Substitutions in a nanobody designed against a DUF6916 protein

The surface this nanobody covered was a stretch of β-strands and adjoining loops on a DUF6916 domain-containing protein from Pleioneaceae, mixing hydrophobic, polar and acidic side chains. All structures and outcomes here came from a computational model and remain unverified by experiment.

Target: MEKFNYQTLKSMQGEKLTLKNSDDTQVELTVDEISTTQAHDDKREAFSVLLSGDKETPLAQGTYQINHQSFGEVSLFMSPNSETEYEIIINRELQE

Starting nanobody: EVQLVESGGGLVQAGGSLRLSCVASGITISGNHMAWYRQPPGNERDWVATITPRAINYADSVKGRFTVSRDNAKNTLYLQMNSLEPEDTATYYCWDMIWNIWGQGTLVTVSS

Predicted structure:
């Protein structure tokens, strides 16, 4: 979770992530856009990650295990924005 | 204290309409990432619609029948539901995605 941060995801634009649900089914989504949200400030890291996928394999909302060598494995809730676009929002307090 | 409170649910005949409200307090909805979800009886919560600063998008099952809007002065998110079908029966929730806050839900029952 520590490595799943704004700088890391921003450097990964265009790269593919591996997502796995509880059924051990794997899909790939592409990192499309990373942007800060209105909660972002000097004390809080808050950003949105947009992921794109194949319209023939739409994904439901839910918590997915997400893997990439840059951050390892994280479990995060992903909400659809369309048949092909998904959003993950991070909002966490920064230490000092 | 941050709260979202849904209201406007009830019993309606198929083909009818309802307008749901989600009143926010402790946070502002302007420029926010928010969603409507619904939980049919005995099922999991399903995505209905998302509103972001960029766009408003709907699940295919509700496109053309449901409309999301917001009133920034009242800090309220709306879901206008038209041409209701029995399959729309569910508890409807609004969700602030940035702060991960859910409302308590409001029950919509559509009779045939």
């Amino acid at each position: 979770m520590e490595k799943f941060n704004y700088q890391t995801l921003k450097s990964m634009q265009g790269e593919k992530l591996t997502l796995k649900n509880s059924d051990d089914t794997q899909v790939e989504l592409t990192v499309d856009e990373i942007s800060t949200t209105q909660a972002h400030d000097d004390k809080r890291e808050a950003f949105s990650v947009l992921l794109s996928g194949d319209k023939e394999t739409p994904l439901a909302q839910g918590t997915y295990q997400i893997n990439h060598q840059s951050f390892g494995e994280v479990s995060l809730f992903m909400s659809p924005n369309s048949e092909t676009e998904y959003e993950i929002i991070i909002n966490r307090e920064l230490q000092e | 204290e941050v709260q979202l409170v849904e209201s406007g649910g009830g019993l309606v005949q198929a083909g009818g309409s309802l307008r749901l409200s989600c009143v926010a307090s402790g946070i502002t909805i302007s420029g926010n990432h928010m969603a409507w979800y619904r939980q049919p009886p005995g099922n999991e919560r399903d995505w209905v619609a998302t509103i972001t600063p960029r766009a408003i998008n709907y699940a295919d099952s509700v496109k053309g029948r449901f409309t999301v809007s917001r009133d920034n002065a009242k800090n309220t998110l709306y879901l206008q539901m038209n041409s209701l079908e029995p399959e729309d029966t569910a508890t409807y929730y609004c969700w602030d995605m940035i702060w991960n806050i859910w409302g308590q839900g409001t029950l919509v029952t559509v009779s045939s």

Numbering is sequential along each chain, not an antibody scheme. Substitutions always refer to the binder, and each candidate was compared with the parent sequence, the best design up to that point.

1. N57S, W95V and I98Y came first. N57 had hydrogen-bonded to the backbone of target N81, W95 had rested on target F77 and S79, and I98 had touched target T37 and N91. The interface was plausibly far less stable afterwards. No reliable pose emerged, though valine probably could not fill the tryptophan's space.

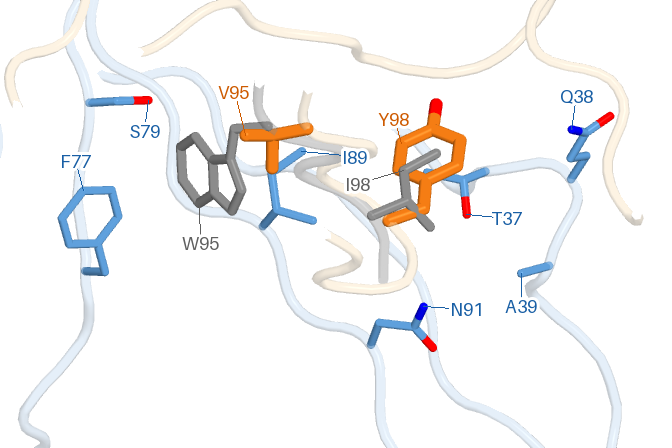
I98Y and W95V near target T37, F77 and S79, with old side chains gray, new ones orange and target residues blue. Throughout, dashed lines are the polar contacts of just the one model drawn; the text goes by what most predictions agree on, which may be fewer bonds.

2. N32R and R54M replaced residues that had only grazed the target, N32 at Q38 and R54 at E33, L50 and E85. Binding was expected to fall sharply. The model could not place this binder with confidence, and such faint contacts did not explain why.

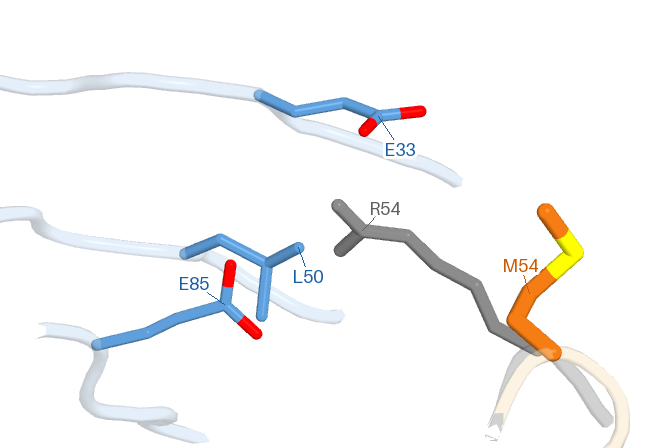
R54M, laid onto the parent's pose, near target E33, L50 and E85.

3. G31N and R54L changed a glycine that had brushed target Q38, along with the same arginine. Their predicted effect was to weaken binding greatly. Again there was no dependable pose; removing a positive charge near the target's glutamates may have contributed.

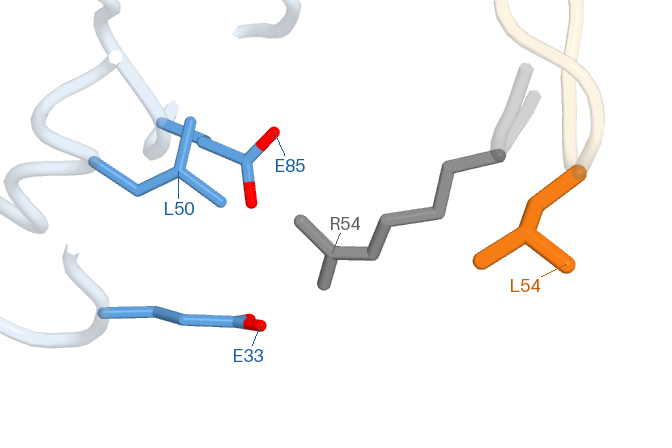
R54L near target E33, L50 and E85.

4. T50D, T52I and I98Q followed. T50 had hydrogen-bonded to the backbone of target P80 and lain against N81, T52 had no steady contact, and I98 had sat on target T37. Modelled binding deteriorated badly, with no settled pose. Aspartate would plausibly be a poor partner for a backbone carbonyl, since it normally cannot donate a hydrogen bond.

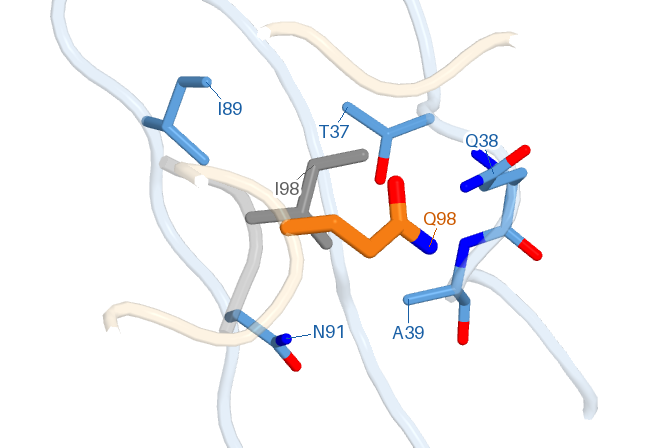
I98Q, laid onto the parent's pose, near target T37, I89 and N91.

5. G31H and T50H altered the residues beside target Q38 and target P80/N81, respectively. The resulting interface was plausibly much less stable. No convincing complex formed, perhaps because a ring did not fit the threonine's niche.

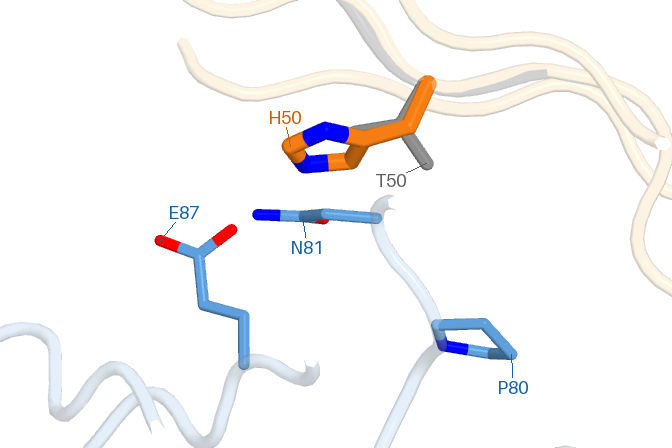
T50H, laid onto the parent's pose, near target P80, N81 and E87.

6. G31S, N57G and I98Y changed residues that had contacted target Q38, target N81, and target T37 and N91, respectively. Binding was expected to rise greatly, and this became the parent sequence. S31 had no steady contact, G57 made a backbone-to-backbone hydrogen bond with target N81, and Y98 covered target T37 and I89. Binder R54 gained a salt bridge to target D32, and binder W99 a backbone hydrogen bond to target N91. Glycine may have let CDR2 settle closer, but credit could not be divided. I98Y had also been in candidate 1, so its companions mattered.

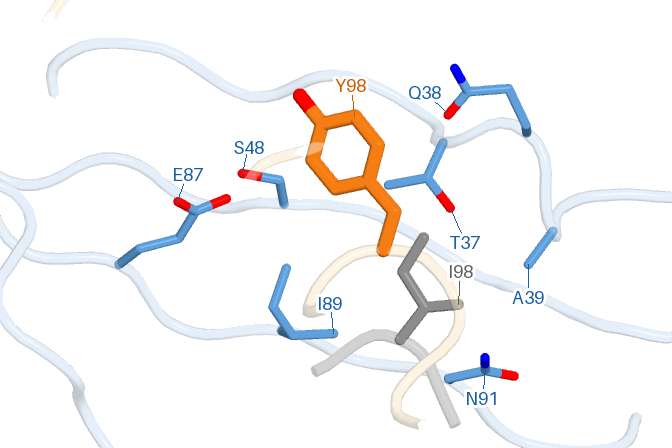
I98Y near target T37, I89 and N91.

7. T52S, I56R and W99M came next. T52 had leaned on target N81, I56 had grazed it, and W99 had contacted target Q38, A39 and N91. Together they were predicted to weaken binding severely. S52 lost steady contact, R56 added nothing, and M99 kept only target A39. Binder R54 also lost its salt bridges to target D32 and E33, so the cost was probably spread over both loops.

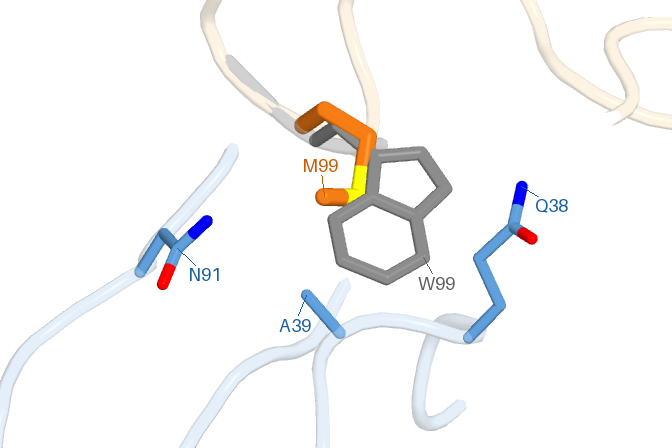
W99M near target Q38, A39 and N91.

8. N32V, H33K and Y98S replaced residues that had hydrogen-bonded to target Q38, hydrogen-bonded to target E87, and covered target T37 and I89, respectively. Computed binding dropped far below the parent's, without a trustworthy pose. Serine likely left the hydrophobic patch exposed.

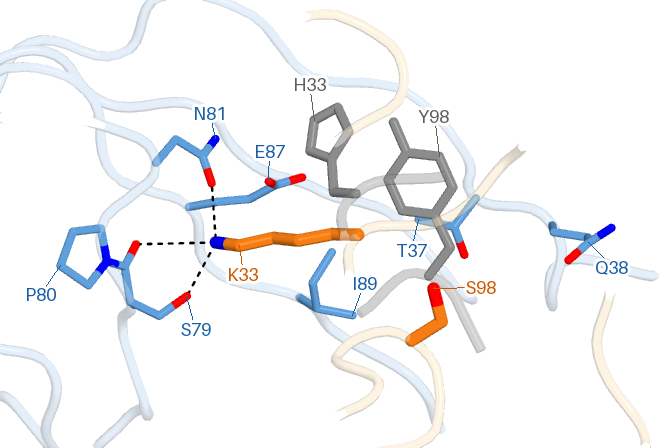
Y98S and H33K near target T37, E87 and I89.

9. N32G and Y98F revisited the hydrogen bond to target Q38 and the ring over target T37 and I89. The interface was plausibly about as stable as before, and the parent sequence stayed. G32 had no steady contact, while F98 kept the packing and took over binder W99's backbone bond to target N91. Neither the asparagine's amide nor the tyrosine's hydroxyl seemed essential.

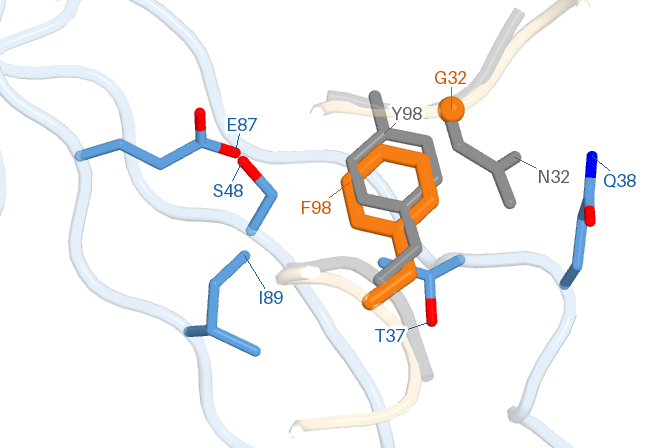
Y98F and N32G near target T37, Q38 and I89.

10. N32A and Y98V changed those same residues, facing target Q38 and target T37/I89. Binding was expected to increase, and this became the parent sequence. V98 nestled against target T37, I89 and N91, with a backbone hydrogen bond to N91. A32 only skimmed target Q38, which now hydrogen-bonded to binder S31, and binder H33 shifted its packing from target E87 to I89. The smaller side chains may have allowed a snugger fit, although binder Y37 and W47 each lost a contact.

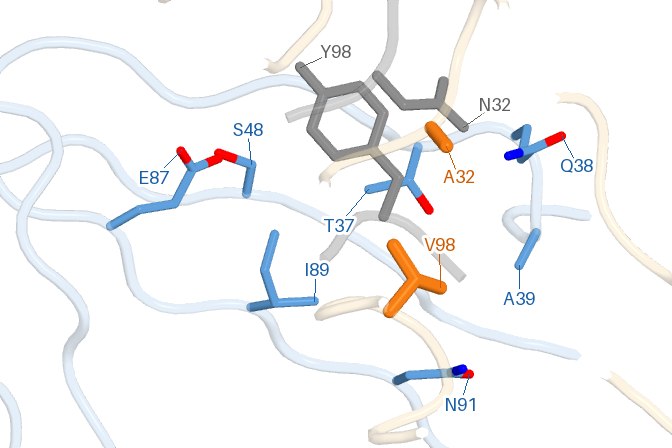
Y98V and N32A near target T37, Q38, I89 and N91.

11. S31R and G57I replaced the serine bonded to target Q38 and the glycine now just brushing target N81. Their predicted effect was much weaker binding. R31 merely rested on target Q38, I57 met target P80, and the pose shifted, costing framework Y37 and R45 their hydrogen bonds to target S79 and Q61. The added bulk probably displaced the binder.

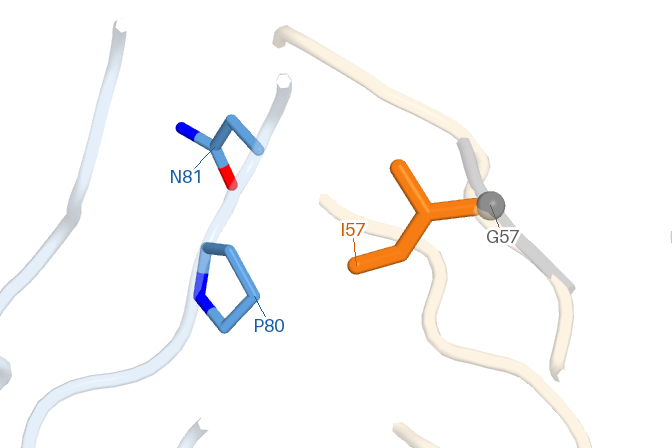
G57I near target P80 and N81, with the old binder laid onto the new pose.

12. R54E, G57Q and Y58F followed. R54 had by now formed a salt bridge with target E33, hydrogen-bonded to S35 and S48, and lain on L50; G57 and Y58 had grazed target N81. Modelled binding declined steeply. Q57 rested on target N81, but E54 and F58 had no steady contacts. Reversing the charge beside target E33 was the likeliest cause.

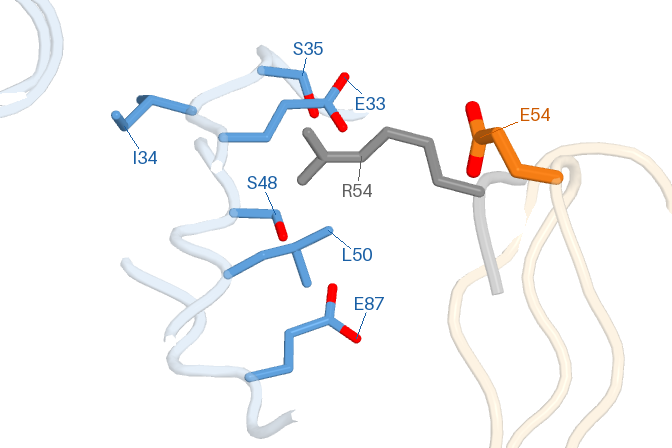
R54E near target E33, S35, S48 and L50.

13. A32F, V98D and W99Y were combined. A32 had skimmed target Q38, V98 had covered target T37, I89 and N91, and W99 had touched target A39, R44 and N91. The interface was plausibly less stable. F32 found no steady partner, D98 contacted target T37 and Q38 but left I89, and Y99 lay on target Q38 and A39. A new salt bridge from binder K63 to target E83 apparently did not offset the lost hydrophobic packing.

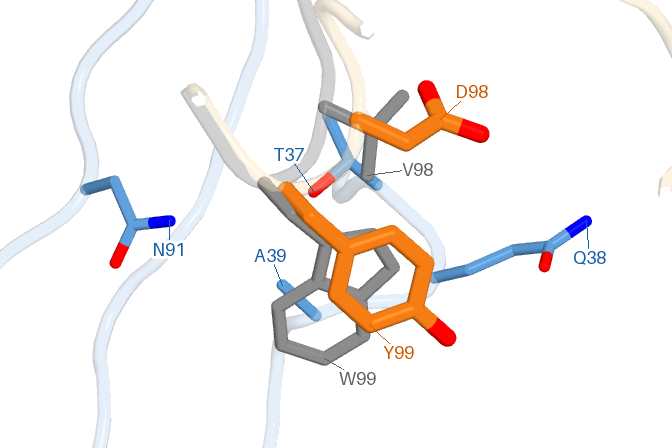
V98D and W99Y near target T37, Q38, A39 and N91, with the old binder laid onto the new pose.

14. S31T, T50I and R54N changed residues that had hydrogen-bonded to target Q38, the target P80 backbone, and target S35 and S48, respectively. Binding was expected to decrease greatly. T31 still bonded to target Q38 through backbone, but I50 only rested on target N81, and N54 scarcely reached target S35. Isoleucine's missing hydroxyl and asparagine's short, uncharged side chain probably both counted.

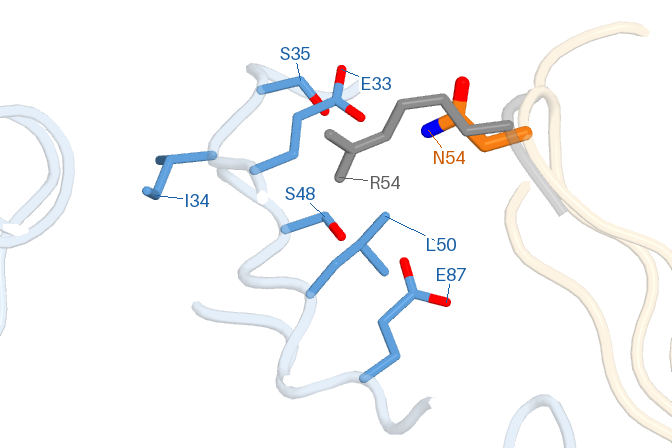
R54N near target E33, S35, S48 and L50.

15. T50L and R54L put leucines where threonine had bonded to target P80 and arginine had paired with target E33. They were predicted to weaken binding drastically, and no credible pose remained. Leucine could reproduce neither polar interaction, a likely explanation.

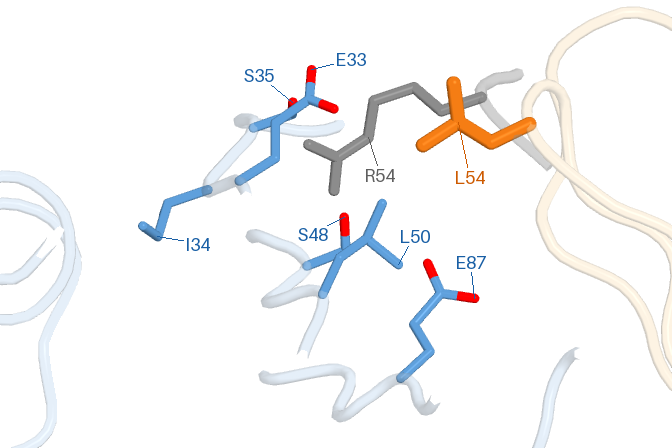
R54L near target E33, S35, S48 and L50.

16. T28N, S31T and M97L came next. T28 had brushed target Q38, S31 had hydrogen-bonded to it, and M97 had spanned target E87 and I89. Computed binding fell far short of the parent's. N28 and T31 kept their predecessors' contacts, but L97 reached only target I89, and binder W95 lost target S79. Branched leucine may have fitted less well, though the contacts hardly explained so large a drop.

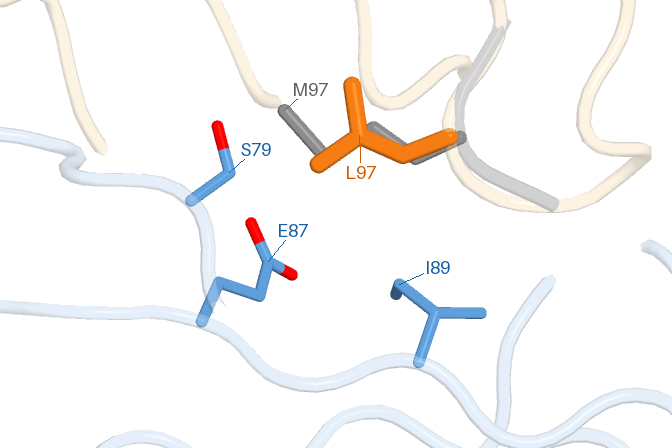
M97L near target S79, E87 and I89.

17. R54D, G57Y and W95Y replaced the arginine paired with target E33, the glycine beside target N81 and the tryptophan on target F77 and S79. The interface was plausibly far less stable, and the binder could not be placed reliably. Charge repulsion, crowding and reduced aromatic cover were all possible causes.

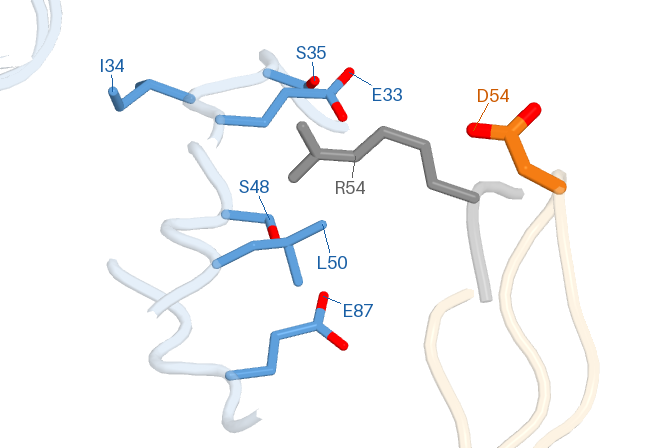
R54D near target E33, S35, S48 and L50.

The best design was candidate 10, carrying G31S, N32A, N57G and I98V relative to the start. It was predicted to bind far better than the starting nanobody, with a confidently modelled interface.

Final sequence: EVQLVESGGGLVQAGGSLRLSCVASGITISSAHMAWYRQPPGNERDWVATITPRAIGYADSVKGRFTVSRDNAKNTLYLQMNSLEPEDTATYYCWDMVWNIWGQGTLVTVSS

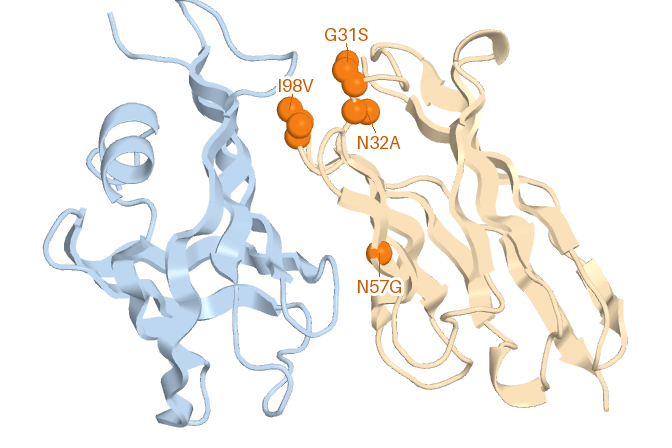
The final complex, with the target pale blue, the binder pale orange and side chains differing from the start as orange spheres.

No substitution was tested alone, so the preferences are inferences. The predictions favored a long, positive arginine at binder 54, reaching target E33, S35 and S48, and a small hydrogen-bond donor, threonine, at binder 50 against the target P80 backbone. Every candidate replacing either fared far worse.

In CDR3 they favored hydrophobic cover: W95 on target F77 and S79, M97 on target E87 and I89, W99 on target A39, R44 and N91, and valine at binder 98 on target T37 and I89, where aromatic rings were also tolerated. Small residues suited binder 31 and 32 near target Q38, and glycine suited binder 57 near target N81. Framework Y37, R45 and W47, never varied, supplied hydrogen bonds to target S79, Q61 and P80, respectively. The predictions argued against acidic or neutral replacements at binder 54, small polar or charged side chains at 98, smaller ones at 95 and 99, and bulk at 31, 32, 50 and 57.